# Side-chain replacements in a minibinder against a bacterial methyltransferase domain protein

The target was a bacterial methyltransferase type 11 domain-containing protein.

Target sequence: MSSEQTPQDHGWLTQASTDSGEVAKYYDEWATDYNDTLVSWNYRAPADTANLLKQYVPIDHRILDAGCGTGLSGQALHDAGYRDIVGIDISPDSLVIAEKTNVYRQVQTQDLQQTPFPFETDSFDALACVGVMTYVAEPAPVFREYCRLVSSGGYLVFTQRTDLFDAQDYNAVMAQLQDEGLWEIVSVSEPQPYLPNNEDYGDRILVIYIVARVK

Starting binder sequence: MTYEELRAEAIEVGYRLRGSTDPEESDRLADEFMRLARQMAPLAEDDVVEPVDLAELQGWALTPYLLANQ

This is the structural model for those sequences.
Amino acid sequence: MSSEQTPQDHGWLTQASTDSGEVAKYYDEWATDYNDTLVSWNYRAPADTANLLKQYVPIDHRILDAGCGTGLSGQALHDAGYRDIVGIDISPDSLVIAEKTNVYRQVQTQDLQQTPFPFETDSFDALACVGVMTYVAEPAPVFREYCRLVSSGGYLVFTQRTDLFDAQDYNAVMAQLQDEGLWEIVSVSEPQPYLPNNEDYGDRILVIYIVARVK
Amino acid sequence: MTYEELRAEAIEVGYRLRGSTDPEESDRLADEFMRLARQMAPLAEDDVVEPVDLAELQGWALTPYLLANQ
């Protein structure tokens, strides 16, 4: 029997449903395919982040996966060799799935916009934040909390879409925290495709990876 | 309302939906989110960025809710 591994056209994702019956139908179909669809589009941000973190952070260090969702980023960190991974996300439903991956030592419900988080200062060696800053209206308070949680000399790797990087003036936000002595920006990547196999969106929306070293 | 204003509201509803543990509340928040998404779709003037934004926003807000109801 032939495989249906070829990417499907999910054009319905760009259109909103108008009633509850259609919502249920769309989302039943979509939930069945969700993880397979991301894999078919070669969603690369988790793996790219883990590989970038590995350039700076020894594999025996303790990593906070901030906004871990269902655990794609924790899986990528684990595949890269990390074993001391703590995951946080606002969604208890997502964390049930993340826990089942068995890549986290601990998962915990946390709204990233409610600071401070229930962890002590300097309790992590590094932090990864993949695909989460997209939905954070005020990034500076979140970044300050990241700097509190990660030990001096430790690293943050986070992503942001190019359109929101510009619209939210991330260069100014990053420079502000650097001028305050909270971190040093180590690298800002060129824009990268993060869904390269999505026929409709593959090169139309790009992501930037940022490495910061906490001071 | 502009696309950006509706987006901000949809994100707030999305956070409430993602954080909800009450099935009746989750159903109401999912319906409210879809109402906002419906209003956003015709306001997307740039078919490169804003249509992709709405698709990603829907995935972000609704996937945990949908996976919990499997």

All structures were modeled, so every effect on binding should be read as a prediction rather than a measurement.

## Step 1: Arg18→Phe/Arg38→Lys

With Arg18→Phe/Arg38→Lys, the design ranked far lower than the starting binder, which remained the reference. Binder Arg18, in helix 1, had formed a salt bridge with target Asp89 and a backbone hydrogen bond to target Ser91, while binder Arg38 had rested against target Thr18. The variant could not be placed reliably. Lysine keeps a positive charge whereas phenylalanine cannot pair with a carboxylate, making position 18 the likelier cause.

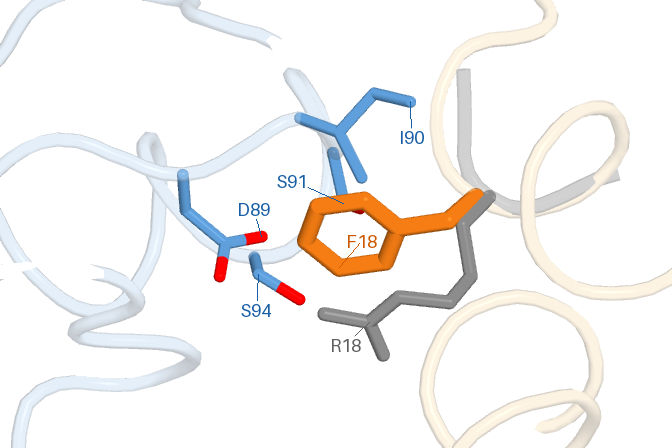
Arg18→Phe overlaid on the reference pose, with the old side chain in gray, the new one in orange, and target Asp89, Ile90, Ser91 and Ser94 in blue. Here and below, any dashes link polar atoms that lie close in one sampled model; only those that persist from model to model count as bonds in the text.

## Step 2: Tyr15→Thr/Leu54→Pro

Predicted affinity was much lower after Tyr15→Thr/Leu54→Pro, and the pair was discarded. Binder Tyr15 had lain against target Ile90, Gln113 and Tyr135, hydrogen bonding to the backbone of the last. Binder Leu54 had only grazed target Leu13. No dependable binding mode emerged, and either replacement could have been responsible: threonine lacks the ring's reach, and proline may have distorted helix 3.

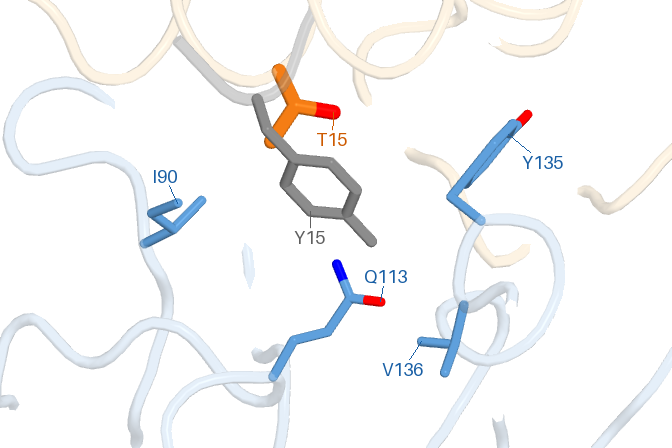
Tyr15→Thr superimposed on the reference pose, beside target Ile90, Gln113 and Tyr135.

## Step 3: Leu66→Ile/Leu67→Ala

Leu66→Ile/Leu67→Ala ranked about level with the reference and was not adopted. Binder residue 66 exchanged target Tyr27 for Ala31, and binder Ala67 hardly reached target Ile97, which the leucine had covered. Binder Asp47 also lost its salt bridge to target Arg204, and binder Ala55 its contact with target Leu13. These interactions appeared dispensable, or else the new contact offset their loss.

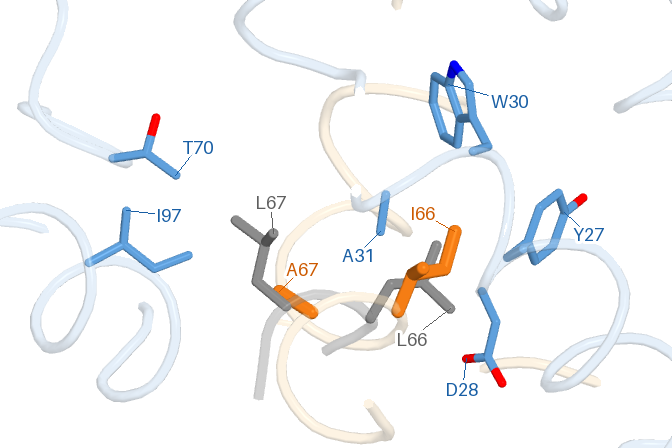
Leu66→Ile/Leu67→Ala with target Tyr27, Trp30, Ala31 and Ile97.

## Step 4: Val48→Pro/Gly59→Pro

Val48→Pro/Gly59→Pro was far inferior by the score, so the reference stood. Binder Val48 had leaned on target Arg204, and binder Gly59 had brushed target Trp30. The variant's position on the target was uncertain. Proline has no amide hydrogen to donate within a helix, so disruption of helix 3, particularly at the more central position 59, was a plausible cause.

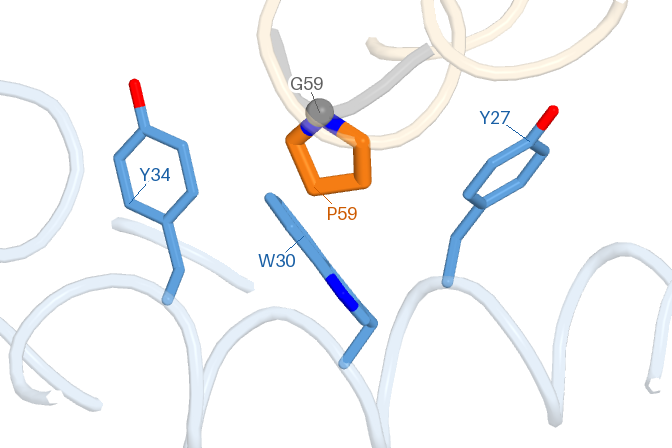
Gly59→Pro near target Tyr27, Trp30 and Tyr34.

## Step 5: Gln58→Lys/Leu66→Phe

Gln58→Lys/Leu66→Phe left predicted affinity essentially unchanged and was not retained. Binder Gln58 had hydrogen bonded to target Tyr27 and the target Leu13 backbone, whereas the lysine paired with target Asp33. Binder Phe66 kept the contact with target Tyr27 and added target Tyr26 and Trp30. The binder shifted, however, and its Asp47 parted from target Arg204. Gains and losses may have canceled.

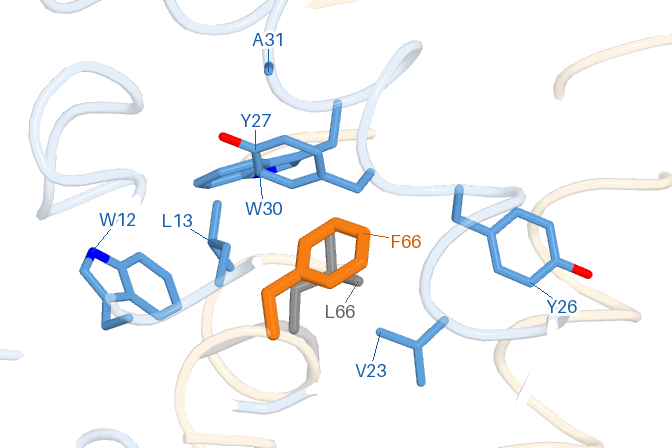
Leu66→Phe among target Val23, Tyr26, Tyr27 and Trp30.

## Step 6: Gln58→Met/Leu66→Ile

Gln58→Met/Leu66→Ile ranked higher and became the reference. Binder Met58 traded the glutamine's hydrogen bonds for nonpolar contact with target Trp12 and Leu13, while binder Ile66 stayed on target Tyr27. Binder Met34, Arg38 and Leu54 gained contacts with target Trp12, Leu13 and His10, respectively, although binder Asp47 and Ala55 lost the same interactions as in step 3. Closer packing against the target's N-terminal segment, well suited to flexible methionine, may have explained the gain, but neither replacement was tested alone.

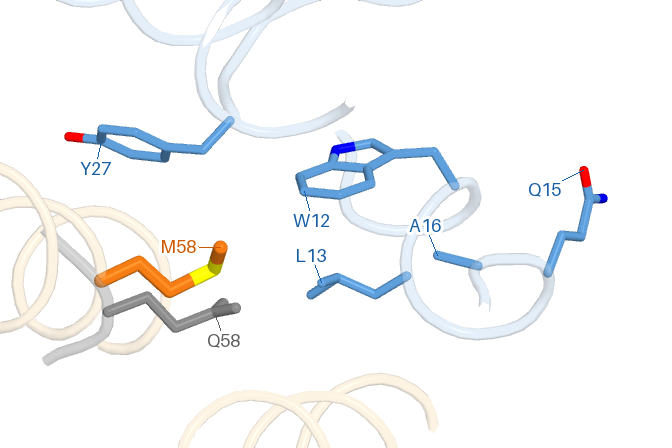
Gln58→Met beside target Trp12, Leu13 and Tyr27.

## Step 7: Leu57→Gln/Ile66→Gln

Against the new reference, Leu57→Gln/Ile66→Gln had far lower predicted affinity and was dropped. Binder Leu57 and Ile66 had sat against target Tyr135 and Tyr27, respectively, and the variant yielded no trustworthy complex. Burying an amide without a hydrogen-bond partner is costly, so glutamine probably suited one or both aromatic surfaces poorly.

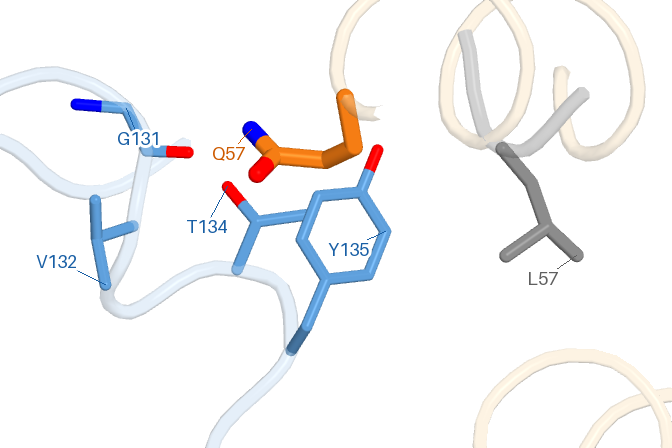
Leu57→Gln overlaid on the reference pose, with target Val132, Thr134 and Tyr135.

## Step 8: Arg38→Gln/Leu62→Phe/Leu67→Asp

The combination Arg38→Gln/Leu62→Phe/Leu67→Asp ranked much lower and was set aside. In the reference, binder Arg38 hydrogen bonded to the backbone of target Leu13 and Ala16, and binder Leu62 and Leu67 met target Tyr27 and Ile97, respectively. With no reliable placement of the variant, lost hydrogen bonds, crowding by phenylalanine and a charge beside a nonpolar side chain all remained possible causes.

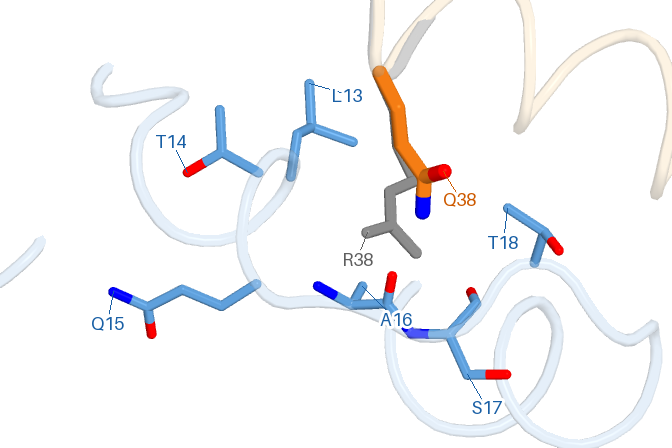
Arg38→Gln superimposed on the reference pose, along target Leu13 to Thr18.

## Step 9: Tyr15→Met/Asp53→Leu

Tyr15→Met/Asp53→Leu proved inferior by the score and was not kept. Binder Met15 still touched target Ile90 and Tyr135, but lost target Gln113 and the hydrogen bond to the Tyr135 backbone. Binder Leu53 contacted target Arg161 and Ile205 without replacing the aspartate's salt bridge to that arginine. As the binder moved, its Met58 reached target Tyr27, its Glu56 lost a backbone hydrogen bond to target Tyr135, and its packing on target His10 and Leu13 diminished. Nonpolar contact apparently did not compensate for the lost polar interactions.

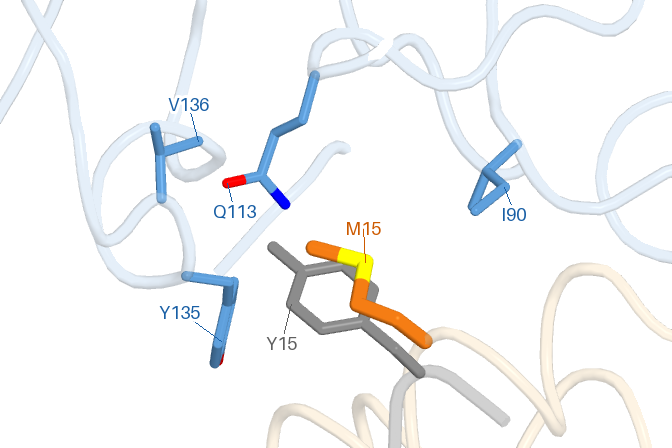
Tyr15→Met with target Ile90, Gln113, Tyr135 and Val136.

## Step 10: Arg18→Leu/Asp27→Arg

Predicted affinity was far lower for Arg18→Leu/Asp27→Arg, leaving the reference in place. Binder Asp27 had made no persistent target contact, whereas binder Arg18 had paired with target Asp89. The binding mode was unresolved, as in step 1. Both results pointed to a need for this salt bridge, though each involved a second replacement.

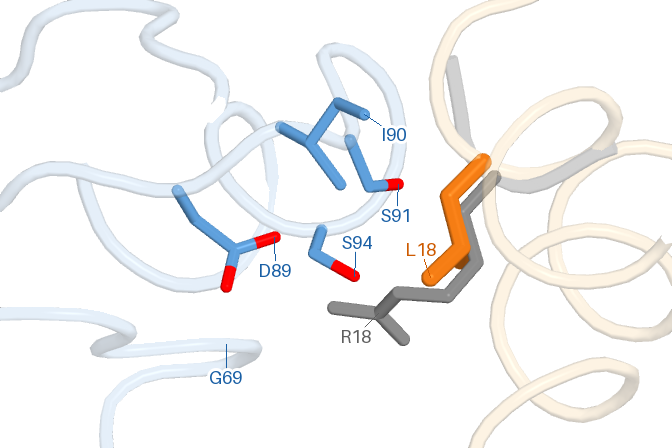
Arg18→Leu laid over the reference pose, near target Gly69, Asp89 and Ser91.

## Step 11: Tyr15→Met/Arg38→Asn/Val52→Ser

Tyr15→Met/Arg38→Asn/Val52→Ser was greatly inferior by the score and was rejected. Binder Met15 again retained only target Ile90 and Tyr135. The short binder Asn38 lacked the arginine's hydrogen bonds to target Leu13 and Ala16, and binder Ser52 kept target Tyr201 but lost Ile205. Contacts made by binder Asp53, Leu54 and Glu56 also lapsed. Losses across all three helices probably added up.

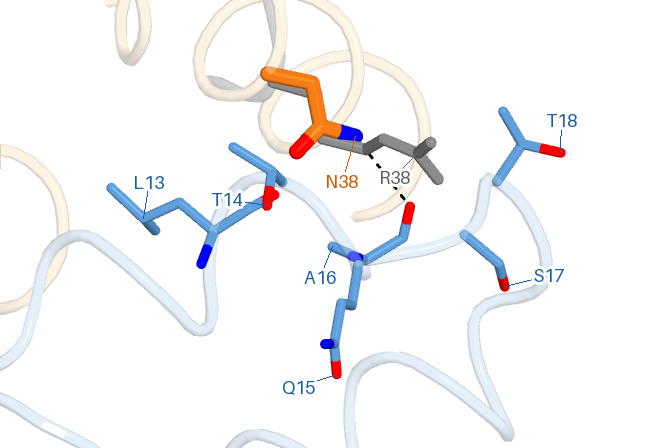
Arg38→Asn beside target Leu13, Thr14, Ala16 and Ser17.

## Step 12: Glu4→Pro/Pro51→Lys

Glu4→Pro/Pro51→Lys was superior by the score, and both replacements were carried forward. Binder position 4 had no lasting target contact before or after. Binder Pro51 had made a backbone hydrogen bond to target His10 and rested on target Tyr201, which the lysine merely skimmed. Elsewhere, binder Arg7 gained target Leu164 and binder Met34 lost target Trp12. These contacts did not readily explain the result, although removing a proline may have steadied helix 3.

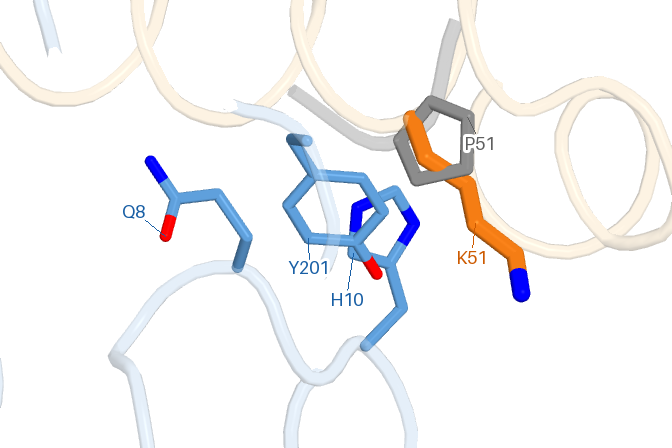
Pro51→Lys with target Gln8, His10 and Tyr201.

## Step 13: Ile11→Val/Gly14→Ala/Tyr15→Trp

Higher predicted affinity followed Ile11→Val/Gly14→Ala/Tyr15→Trp, which became the reference. Binder Trp15 preserved the tyrosine's contacts, including the hydrogen bond to the target Tyr135 backbone, and also reached target Val132. Binder Val11 remained on target Tyr135, while binder Ala14, like the glycine, made no consistent contact. The larger ring may have filled the site better while still offering a hydrogen-bond donor, and alanine may have stabilized helix 1. Their contributions could not be separated.

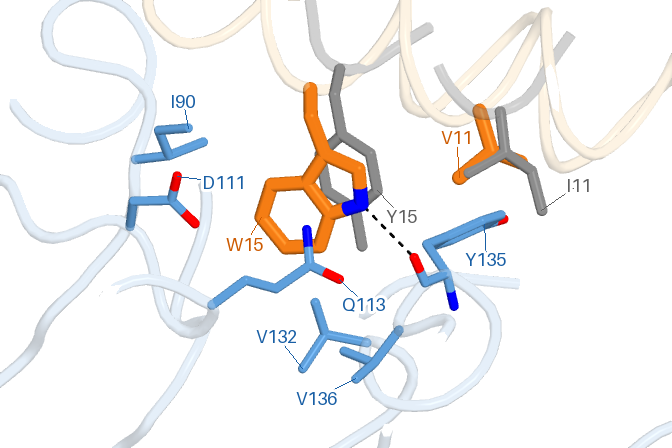
Tyr15→Trp and Ile11→Val among target Ile90, Gln113, Val132 and Tyr135.

## Step 14: Trp60→Lys/Thr63→Ala/Pro64→Tyr

The design bearing Trp60→Lys/Thr63→Ala/Pro64→Tyr ranked far lower and was discarded. Binder Trp60 had lain against target Tyr135, binder Thr63 had no stable contact, and binder Pro64 had lightly touched target Ser91, Asp93 and Ser94. The variant found no well-defined position. Exchanging an aromatic ring for a charge was a likely liability, though the bulky tyrosine might also have interfered.

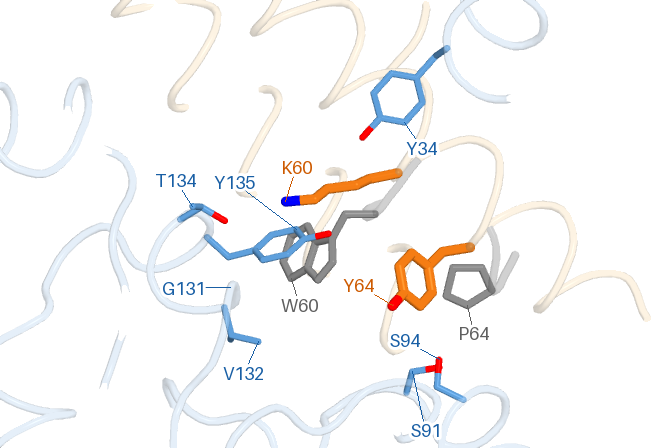
Trp60→Lys and Pro64→Tyr with target Tyr34, Ser91, Ser94 and Tyr135.

## Step 15: Val11→Gly/Lys51→Gln/Leu57→Val

Val11→Gly/Lys51→Gln/Leu57→Val gave lower predicted affinity and was not adopted. Binder Gly11 lost target Tyr135, binder Val57 kept it, and binder Gln51 gained packing and a backbone hydrogen bond with target His10. The binder shifted, its Arg7 losing a hydrogen bond to the target Thr134 backbone and its Trp15 exchanging target Val132 for Val136. Glycine may have loosened helix 1 enough to outweigh the new contacts.

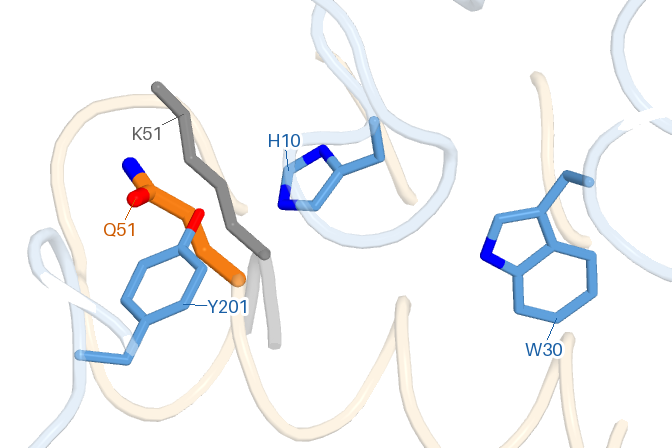
Lys51→Gln near target His10, Trp30 and Tyr201.

## Glu4→Pro/Ile11→Val/Gly14→Ala/Tyr15→Trp/Pro51→Lys/Gln58→Met/Leu66→Ile

The best design combined the replacements from steps 6, 12 and 13. It ranked far higher than the starting binder, and its interface was modeled with confidence.

Final binder sequence: MTYPELRAEAVEVAWRLRGSTDPEESDRLADEFMRLARQMAPLAEDDVVEKVDLAELMGWALTPYILANQ

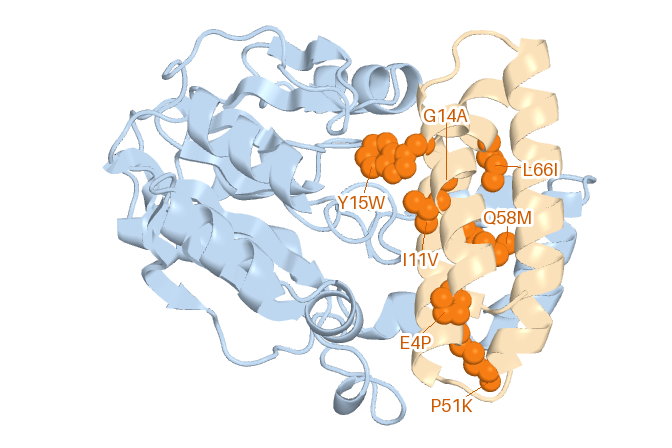
The final complex, with the target in pale blue, the binder in pale orange, and side chains differing from the start as orange spheres.

The predictions favored a nonpolar cluster of binder Val11, Trp15, Leu57 and Trp60 around target Tyr135, with a large aromatic hydrogen-bond donor at position 15. They also favored complementary charges, with binder Arg18 facing target Asp89 and binder Asp53 and Glu56 facing target Arg161. Hydrophobic side chains extended the interface along helix 3: binder Val48, Val49 and Val52 covered the region of target Tyr201 and Ile205, and binder Met58 and Leu62 met target Tyr27. Binder position 66 accepted leucine, isoleucine or phenylalanine.

Designs ranked lower when they removed the charge at binder position 18 or 53, replaced binder Arg38, lost the ring at position 15 or the side chain at position 11, made nonpolar contact residues polar, or introduced proline into helix 3. Because replacements always came in groups, each of these single-position preferences remained an inference.